Student: How does a small protein grip a site that mixes the hydrogen-bonding edge of a strand with nonpolar patches and charges of both signs? That is the problem posed by our target, a bacterial pyruvate:ferredoxin oxidoreductase core domain-containing protein.

The target sequence is: MYEEIQTDDAEILIVAFGSMGRISKTVVRELRDEGINAGLLRPITVWPFPEKRLYTLASRIKKIFVTEMNAGQMLEDVERVVKGNAAIHFYGRPGGVVPIPQELKEEIKRLLGR

The starting minibinder, 63 residues long, is: MYLYRITAYDGRRELLLIVRAEDDEDAIRKAREFFYDLLEKGAEIYLQRDGEPPDSRKEIRRQ

Computed backbone of the complex, before any changes:
């Protein structure tokens, strides 16, 4: 099961779950207020991963930002589905300190080249 | 074209770029452009072509 926010016209896709998924909702809103068309694919459960939907989105959206509070367990699922068809930028926080939205926005803008 | 993993660690954050490049030189150029600010601050940055063993990775140094 998964949630999507504004993926139909997204120029960059955020993939995040749990607390990073909640923070990423704020990130999408703030980026859109700045004129950046960010979208979010937010898995609700860790299993099963929404592979078919990600594959479809990655056929159009060629910049994917993945963020999670661990060493990249969901990143592995994203890599397996995307198979290099889009550039992937990953932000991970070893040590478990939850970032503020601005930290994620900065990394998303890095992937966009802005 | 090959798939590359570029990892960067700045003492606090773990960052990764996974991108296609023509060869190691092209991947290094993309890595330097992407992580320019981190390189200037002395971050540890490594390049690995997908499918190669971990000990084949290359360190990307500030020019």
């Amino acid at each position: 099961m998964y949630e999507e926010i504004q993926t139909d016209d997204a120029e960059i896709l955020i993939v995040a779950f749990g607390s990073m998924g909640r923070i990423s909702k704020t990130v999408v809103r703030e980026l859109r207020d700045e004129g950046i068309n960010a979208g979010l694919l937010r898995p609700i459960t860790v299993w099963p991963f929404p592979e078919k939907r990600l594959y479809t989105l990655a056929s159009r959206i060629k910049k994917i930002f993945v963020t999670e509070m661990n060493a990249g367990q969901m990143l592995e699922d994203v890599e397996r589905v995307v198979k290099g068809n889009a550039a992937i930028h990953f932000y991970g926080r070893p040590g478990g300190v939850v970032p503020i939205p601005q930290e994620l926005k900065e990394e998303i803008k890095r992937l966009l080249g802005r | 074209m090959y798939l590359y993993r570029i990892t960067a660690y700045d003492g606090r954050r773990e960052l990764l770029l996974i991108v296609r490049a023509e060869d190691d030189e092209d991947a290094i150029r993309k890595a330097r452009e992407f992580f320019y600010d981190l390189l200037e601050k002395g971050a540890e940055i490594y390049l690995q072509r997908d499918g190669e063993p971990p000990d084949s990775r290359k360190e990307i140094r500030r020019q």

Tutor: All the structures and binding outcomes we discuss are computed, not measured. The binder's second strand pairs with a target strand, its Glu14, Leu16 and Ile18 making backbone hydrogen bonds to the target's Gly92, Phe90 and Ile88. The binder's first helix lies against target His89, Arg110 and Leu111, and its arginines meet target Glu79, Glu103 and Glu107. Each step edits the reference, meaning the best design so far, and is judged against it. Any residue numbered above 63 is the target's.

Student: What happens with Phe34 to Glu, in the binder's first helix?

Tutor: It is expected to hurt, so the reference stays. The ring rests against target His89, Arg110 and Leu111. Glutamate offers a hydrogen bond to His89 and a salt bridge to Arg110 but leaves Leu111, and binder Leu15 also loses His89. The new polar contacts apparently cannot replace the ring's fit.

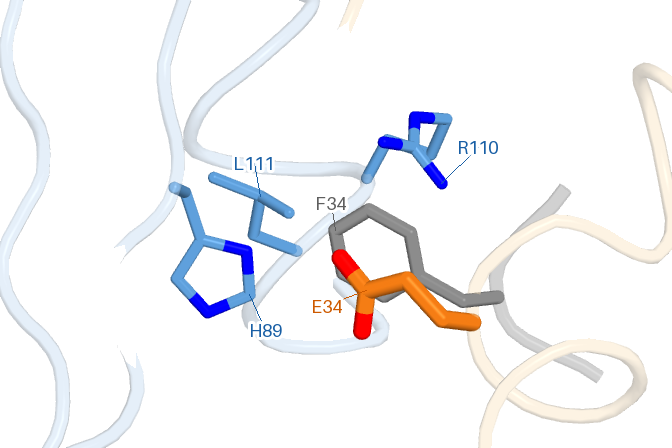
Phe34 to Glu near target His89, Arg110 and Leu111, with the old side chain gray, the new one orange and target residues blue. These views use one predicted model apiece and draw its polar contacts as dashes; only those that persist from model to model count as bonds in the text.

Student: And Glu14 to Ala, on the second strand?

Tutor: The two are about level by the score, and the edit is not kept. Alanine retains the backbone hydrogen bond to target Gly92 and touches that residue in place of Pro94. This suggests that the acid group adds little.

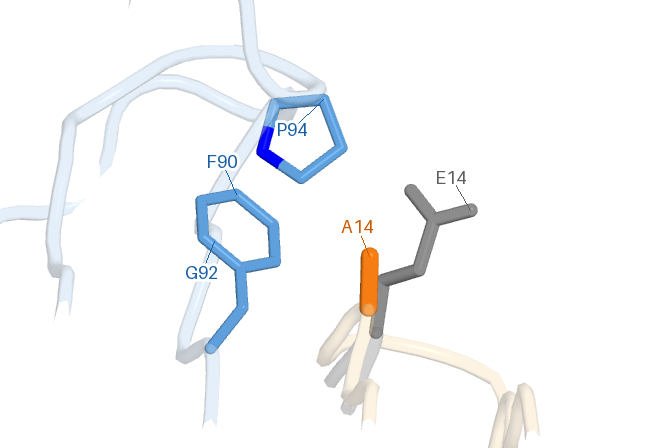
Glu14 to Ala beside target Phe90, Gly92 and Pro94.

Student: What about Arg5 to Lys, on the first strand?

Tutor: By the model, it is about as likely to bind, and arginine stays. Either residue forms a salt bridge with target Glu79, so the positive charge seems to matter more than the group carrying it.

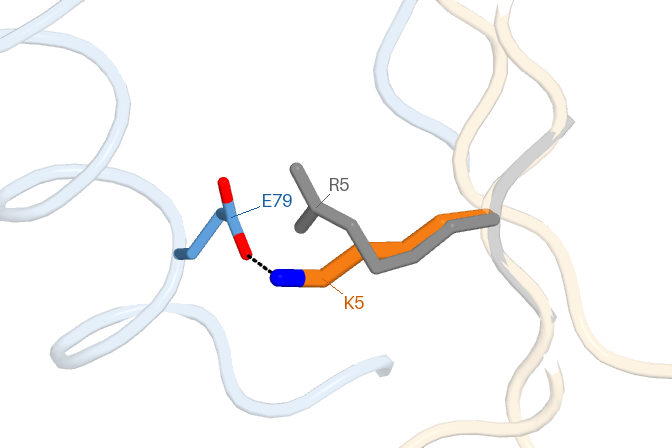
Arg5 to Lys with target Glu79.

Student: How does Leu17 to Ile fare, on the second strand?

Tutor: It is predicted to destabilize the complex greatly and is dropped. Leucine only grazes target Ile88 and Leu111, yet with isoleucine the binder cannot be placed reliably. Such light contacts don't explain that. Branching nearer the backbone might disturb the binder's own packing.

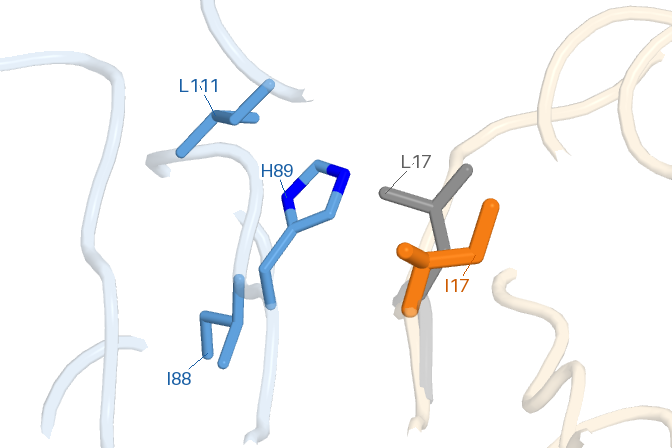
Leu17 to Ile near target Ile88, His89 and Leu111.

Student: What of Arg13 to Leu, in the loop before that strand?

Tutor: This is expected to be a weaker binder, so arginine remains. Leucine still touches target Arg93 but gives up Tyr91 and the salt bridge to Glu107. Its neighbours suffer too: Arg12 loses its bridge to target Glu103, and Glu14 its backbone bond to Gly92. Arg13 may hold this whole stretch in position.

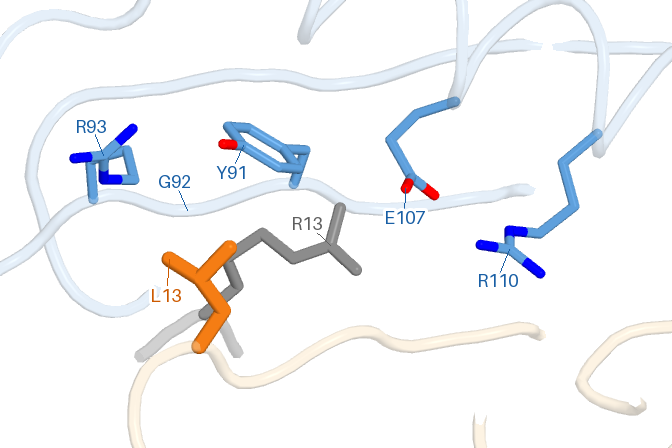
Arg13 to Leu among target Tyr91, Arg93, Glu107 and Arg110.

Student: Back in the helix, what does Phe34 to Thr do?

Tutor: It is inferior by the score and is set aside. Threonine reaches target Arg110 but neither His89 nor Leu111, and the backbone hydrogen bond to Arg110 disappears. It is probably too small to span the patch.

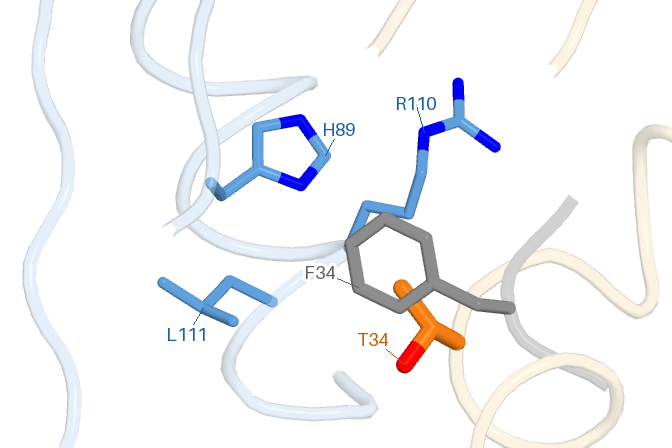
Phe34 to Thr facing target His89, Arg110 and Leu111.

Student: And Leu15 to Tyr, on the second strand?

Tutor: The model makes that design less likely to bind, so leucine stays. Both side chains lie against target His89, Tyr91 and Glu107. With tyrosine, however, binder Arg13 loses its salt bridge to Glu107 and binder Phe35 loses His89. The larger ring may crowd them.

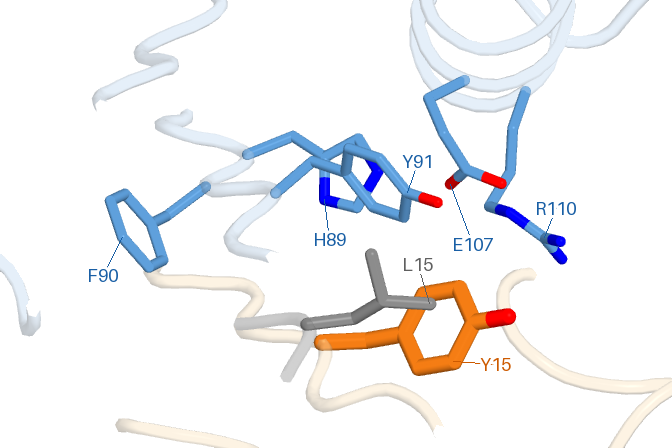
Leu15 to Tyr alongside target His89, Tyr91 and Glu107.

Student: What follows from Asp37 to Gly, in the first helix?

Tutor: It is expected to hurt badly and is not kept. The salt bridge to target Arg110 goes, glycine makes no lasting contact, and binder Phe35 comes away from His89. Glycine also tends to loosen helices, which could add to the cost.

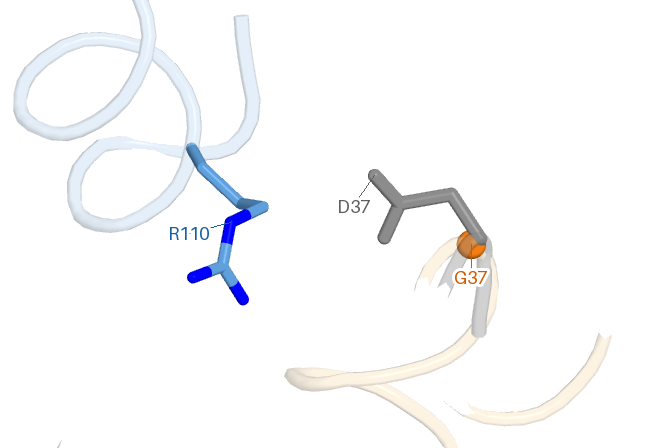
Asp37 to Gly with target Arg110.

Student: How about Leu16 to Arg, on the second strand?

Tutor: That is predicted to stabilize the complex, and it becomes the reference. Arginine keeps leucine's backbone hydrogen bonds and its packing against target Leu75 and Phe90, and adds a hydrogen bond to the backbone of Ala71. Binder Ile18 now touches Leu75 as well. Arginine's hydrocarbon stem plausibly stands in for leucine while its polar tip reaches farther.

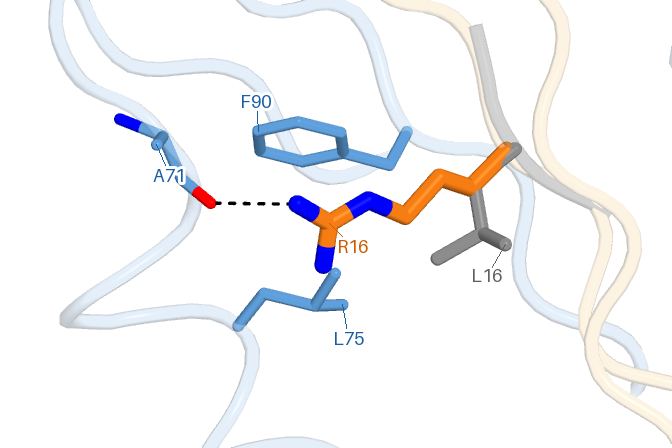
Leu16 to Arg near target Ala71, Leu75 and Phe90.

Student: What does Arg12 to Ile do in the loop?

Tutor: The result is far inferior by the score, so Arg12 remains. Although close to the like charge of target Arg93, it makes a backbone hydrogen bond to that residue and a salt bridge to Glu103. Isoleucine merely brushes Arg93 and Pro94. Those bonds seem worth much more than any relief from repulsion.

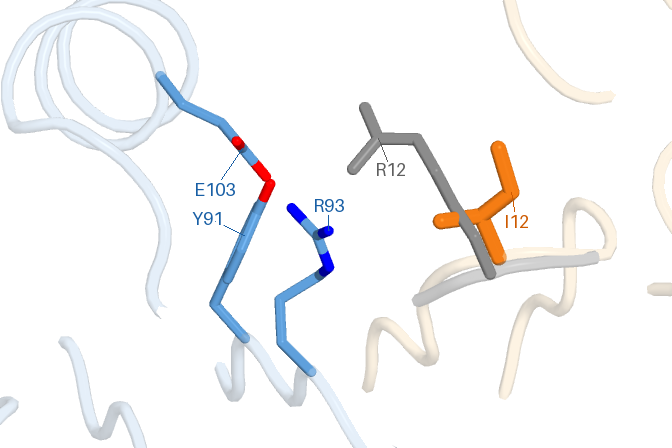
Arg12 to Ile beside target Tyr91, Arg93 and Glu103.

Student: And Ile18 to Met, on the second strand?

Tutor: It is much less likely to bind, by the model, and is dropped. Isoleucine nestles against target Leu75, Glu79 and Ile88 while its backbone pairs with Ile88. Methionine yields no trustworthy arrangement to inspect, though a flexible, unbranched chain may support the strand less well.

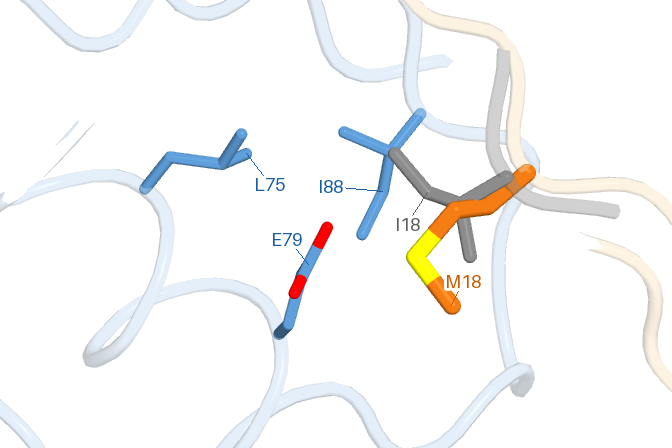
Ile18 to Met among target Leu75, Glu79 and Ile88.

Student: What about Ile18 to Thr?

Tutor: That is predicted to destabilize the complex, leaving the reference unchanged. Threonine keeps the backbone pairing and hydrogen-bonds to target Glu79, but the packing against Leu75, Glu79 and Ile88 is gone. It branches as isoleucine does, so nonpolar bulk probably matters along with shape.

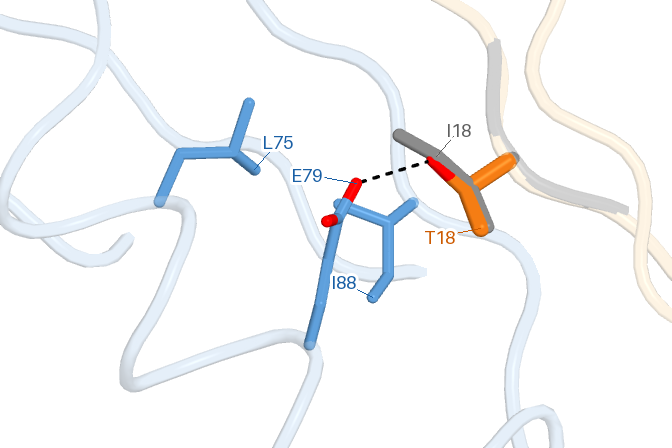
Ile18 to Thr with target Leu75, Glu79 and Ile88.

Student: On the first strand, how does Leu3 to His turn out?

Tutor: A much weaker binder is expected, and leucine stays. Both residues touch target Gly84. The difference appears at binder Arg20, which loses its hydrogen bonds to the backbone of Lys83 and Gly84, along with its packing there. Leu3 may help to position that arginine.

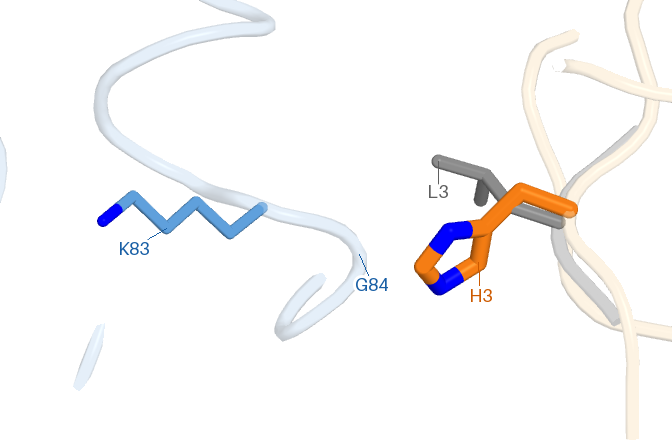
Leu3 to His near target Lys83 and Gly84.

Student: What comes of Phe34 to Trp, in the helix?

Tutor: It is inferior by the score and is not adopted. Tryptophan still covers target His89, Arg110 and Leu111, but exchanges the backbone hydrogen bond to Arg110 for a bond to the backbone of Glu107. Binder Leu15 loses His89, and Leu3 loses Gly84. The bigger ring seems to shift how the binder sits.

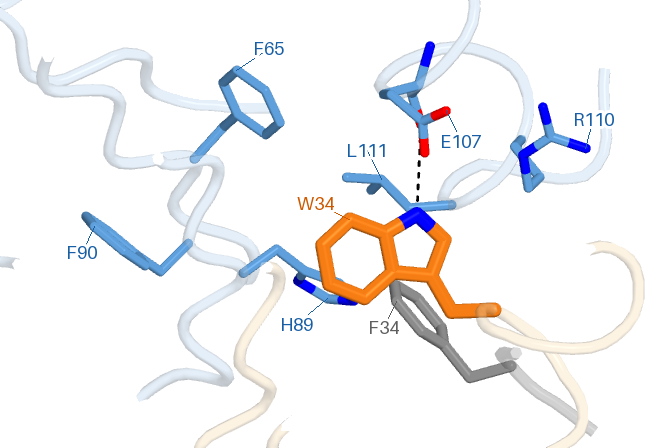
Phe34 to Trp among target His89, Glu107, Arg110 and Leu111.

Student: And next door, Phe35 to Trp?

Tutor: This is predicted to destabilize the complex severely, so phenylalanine remains. It leans on target His89, whereas the tryptophan design has no dependable bound structure. Lack of room is a reasonable guess, but no contacts are available to confirm it.

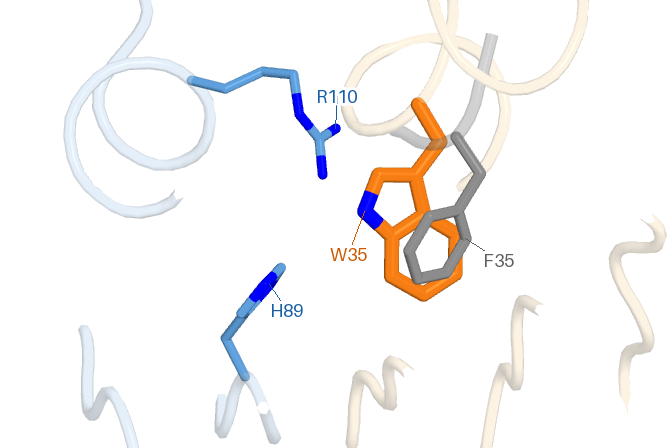
Phe35 to Trp beside target His89 and Arg110.

Student: What happens with Glu14 to Phe, on the second strand?

Tutor: It is expected to help, and it joins Arg16 in the reference. The backbone bond to target Gly92 persists, and the ring adds packing against Ala71 and Pro94, although binder Arg16 slips off Leu75. Since alanine here makes little difference in the starting design, the gain probably comes from covering nonpolar surface more than from removing the charge.

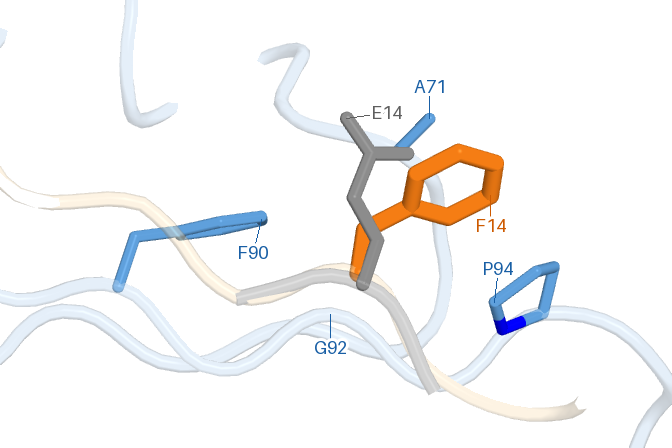
Glu14 to Phe near target Ala71, Gly92 and Pro94.

Student: How about Ala21 to Leu, farther along that strand?

Tutor: The design is superior by the score and becomes the reference. Neither residue has a steady contact with the target, but binder Arg16 regains Leu75. The effect looks indirect, perhaps through packing within the binder, and the contacts don't settle it.

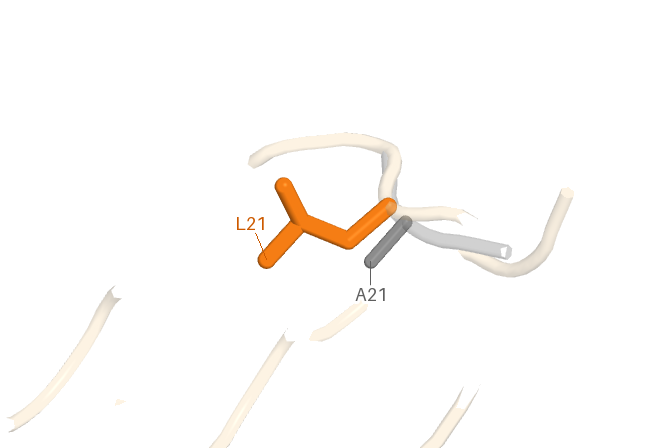
Ala21 to Leu, with no target residue close enough to be drawn.

Student: What does Ile18 to Lys do?

Tutor: It is expected to give a weaker binder and is set aside. Lysine keeps the backbone pairing and forms a salt bridge with target Glu79, but no longer packs against Leu75 or Ile88. Binder Arg16 also bridges to Glu79, while Arg5 loses its bridge. The positive charges appear to compete for one partner while nonpolar contact is lost.

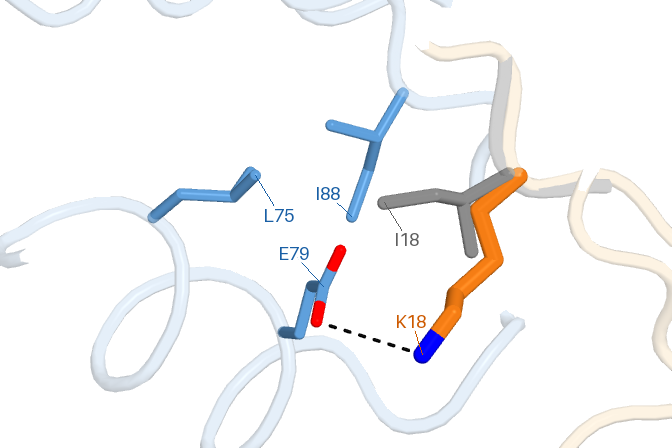
Ile18 to Lys facing target Leu75, Glu79 and Ile88.

Student: And Phe34 to Val, in the helix?

Tutor: By the model, it is far less likely to bind, so the reference stands. Valine holds on to target Arg110 but misses His89 and Leu111. Binder Leu15, Arg16 and Phe35 each lose a contact with His89 too. Being nonpolar is apparently not enough without the ring's size and shape.

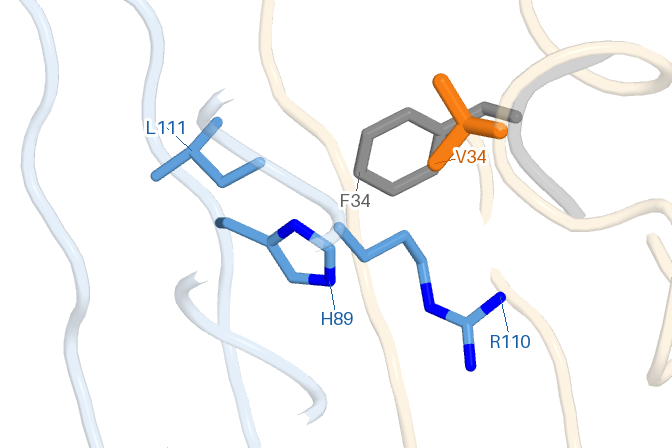
Phe34 to Val with target His89, Arg110 and Leu111.

Student: Which design is best overall?

Tutor: The one carrying Leu16 to Arg, Glu14 to Phe and Ala21 to Leu. It is far superior to the start by the score, and its interface is predicted with confidence.

Its sequence is: MYLYRITAYDGRRFLRLIVRLEDDEDAIRKAREFFYDLLEKGAEIYLQRDGEPPDSRKEIRRQ

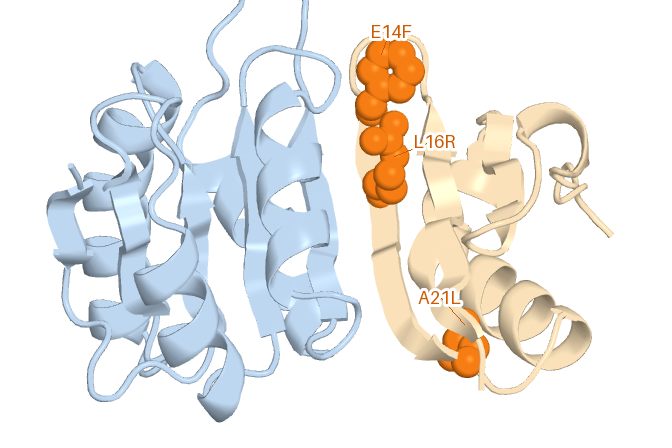
The whole final complex, with the target pale blue, the binder pale orange and side chains that differ from the start as orange spheres.

Student: So what does this target want from a binder?

Tutor: The predictions favor a strand paired with target Ile88, Phe90 and Gly92, with side chains fitted to the surface around it. That means phenylalanine at binder position 14 against Ala71 and Pro94, leucine at 15, arginine at 16 lying along Leu75 and Phe90, and branched, nonpolar isoleucine at 18. Leucine at 21 is favored away from the interface. In the helix, they favor phenylalanine at 34 and 35 around target His89.

They also favor matched charges: binder Arg12 and Arg13 for target Glu103 and Glu107, Asp37 for Arg110, and arginine or lysine at 5 for Glu79. Binder Leu3 and Arg20 cover the target loop at Gly84.

The predictions argue against removing those salt bridges, enlarging positions 15, 34 or 35, shrinking 34, putting histidine at 3, or trading packing at 18 or 34 for a polar bond. Even mild-looking edits, such as isoleucine at 17 or methionine at 18, are expected to hurt greatly.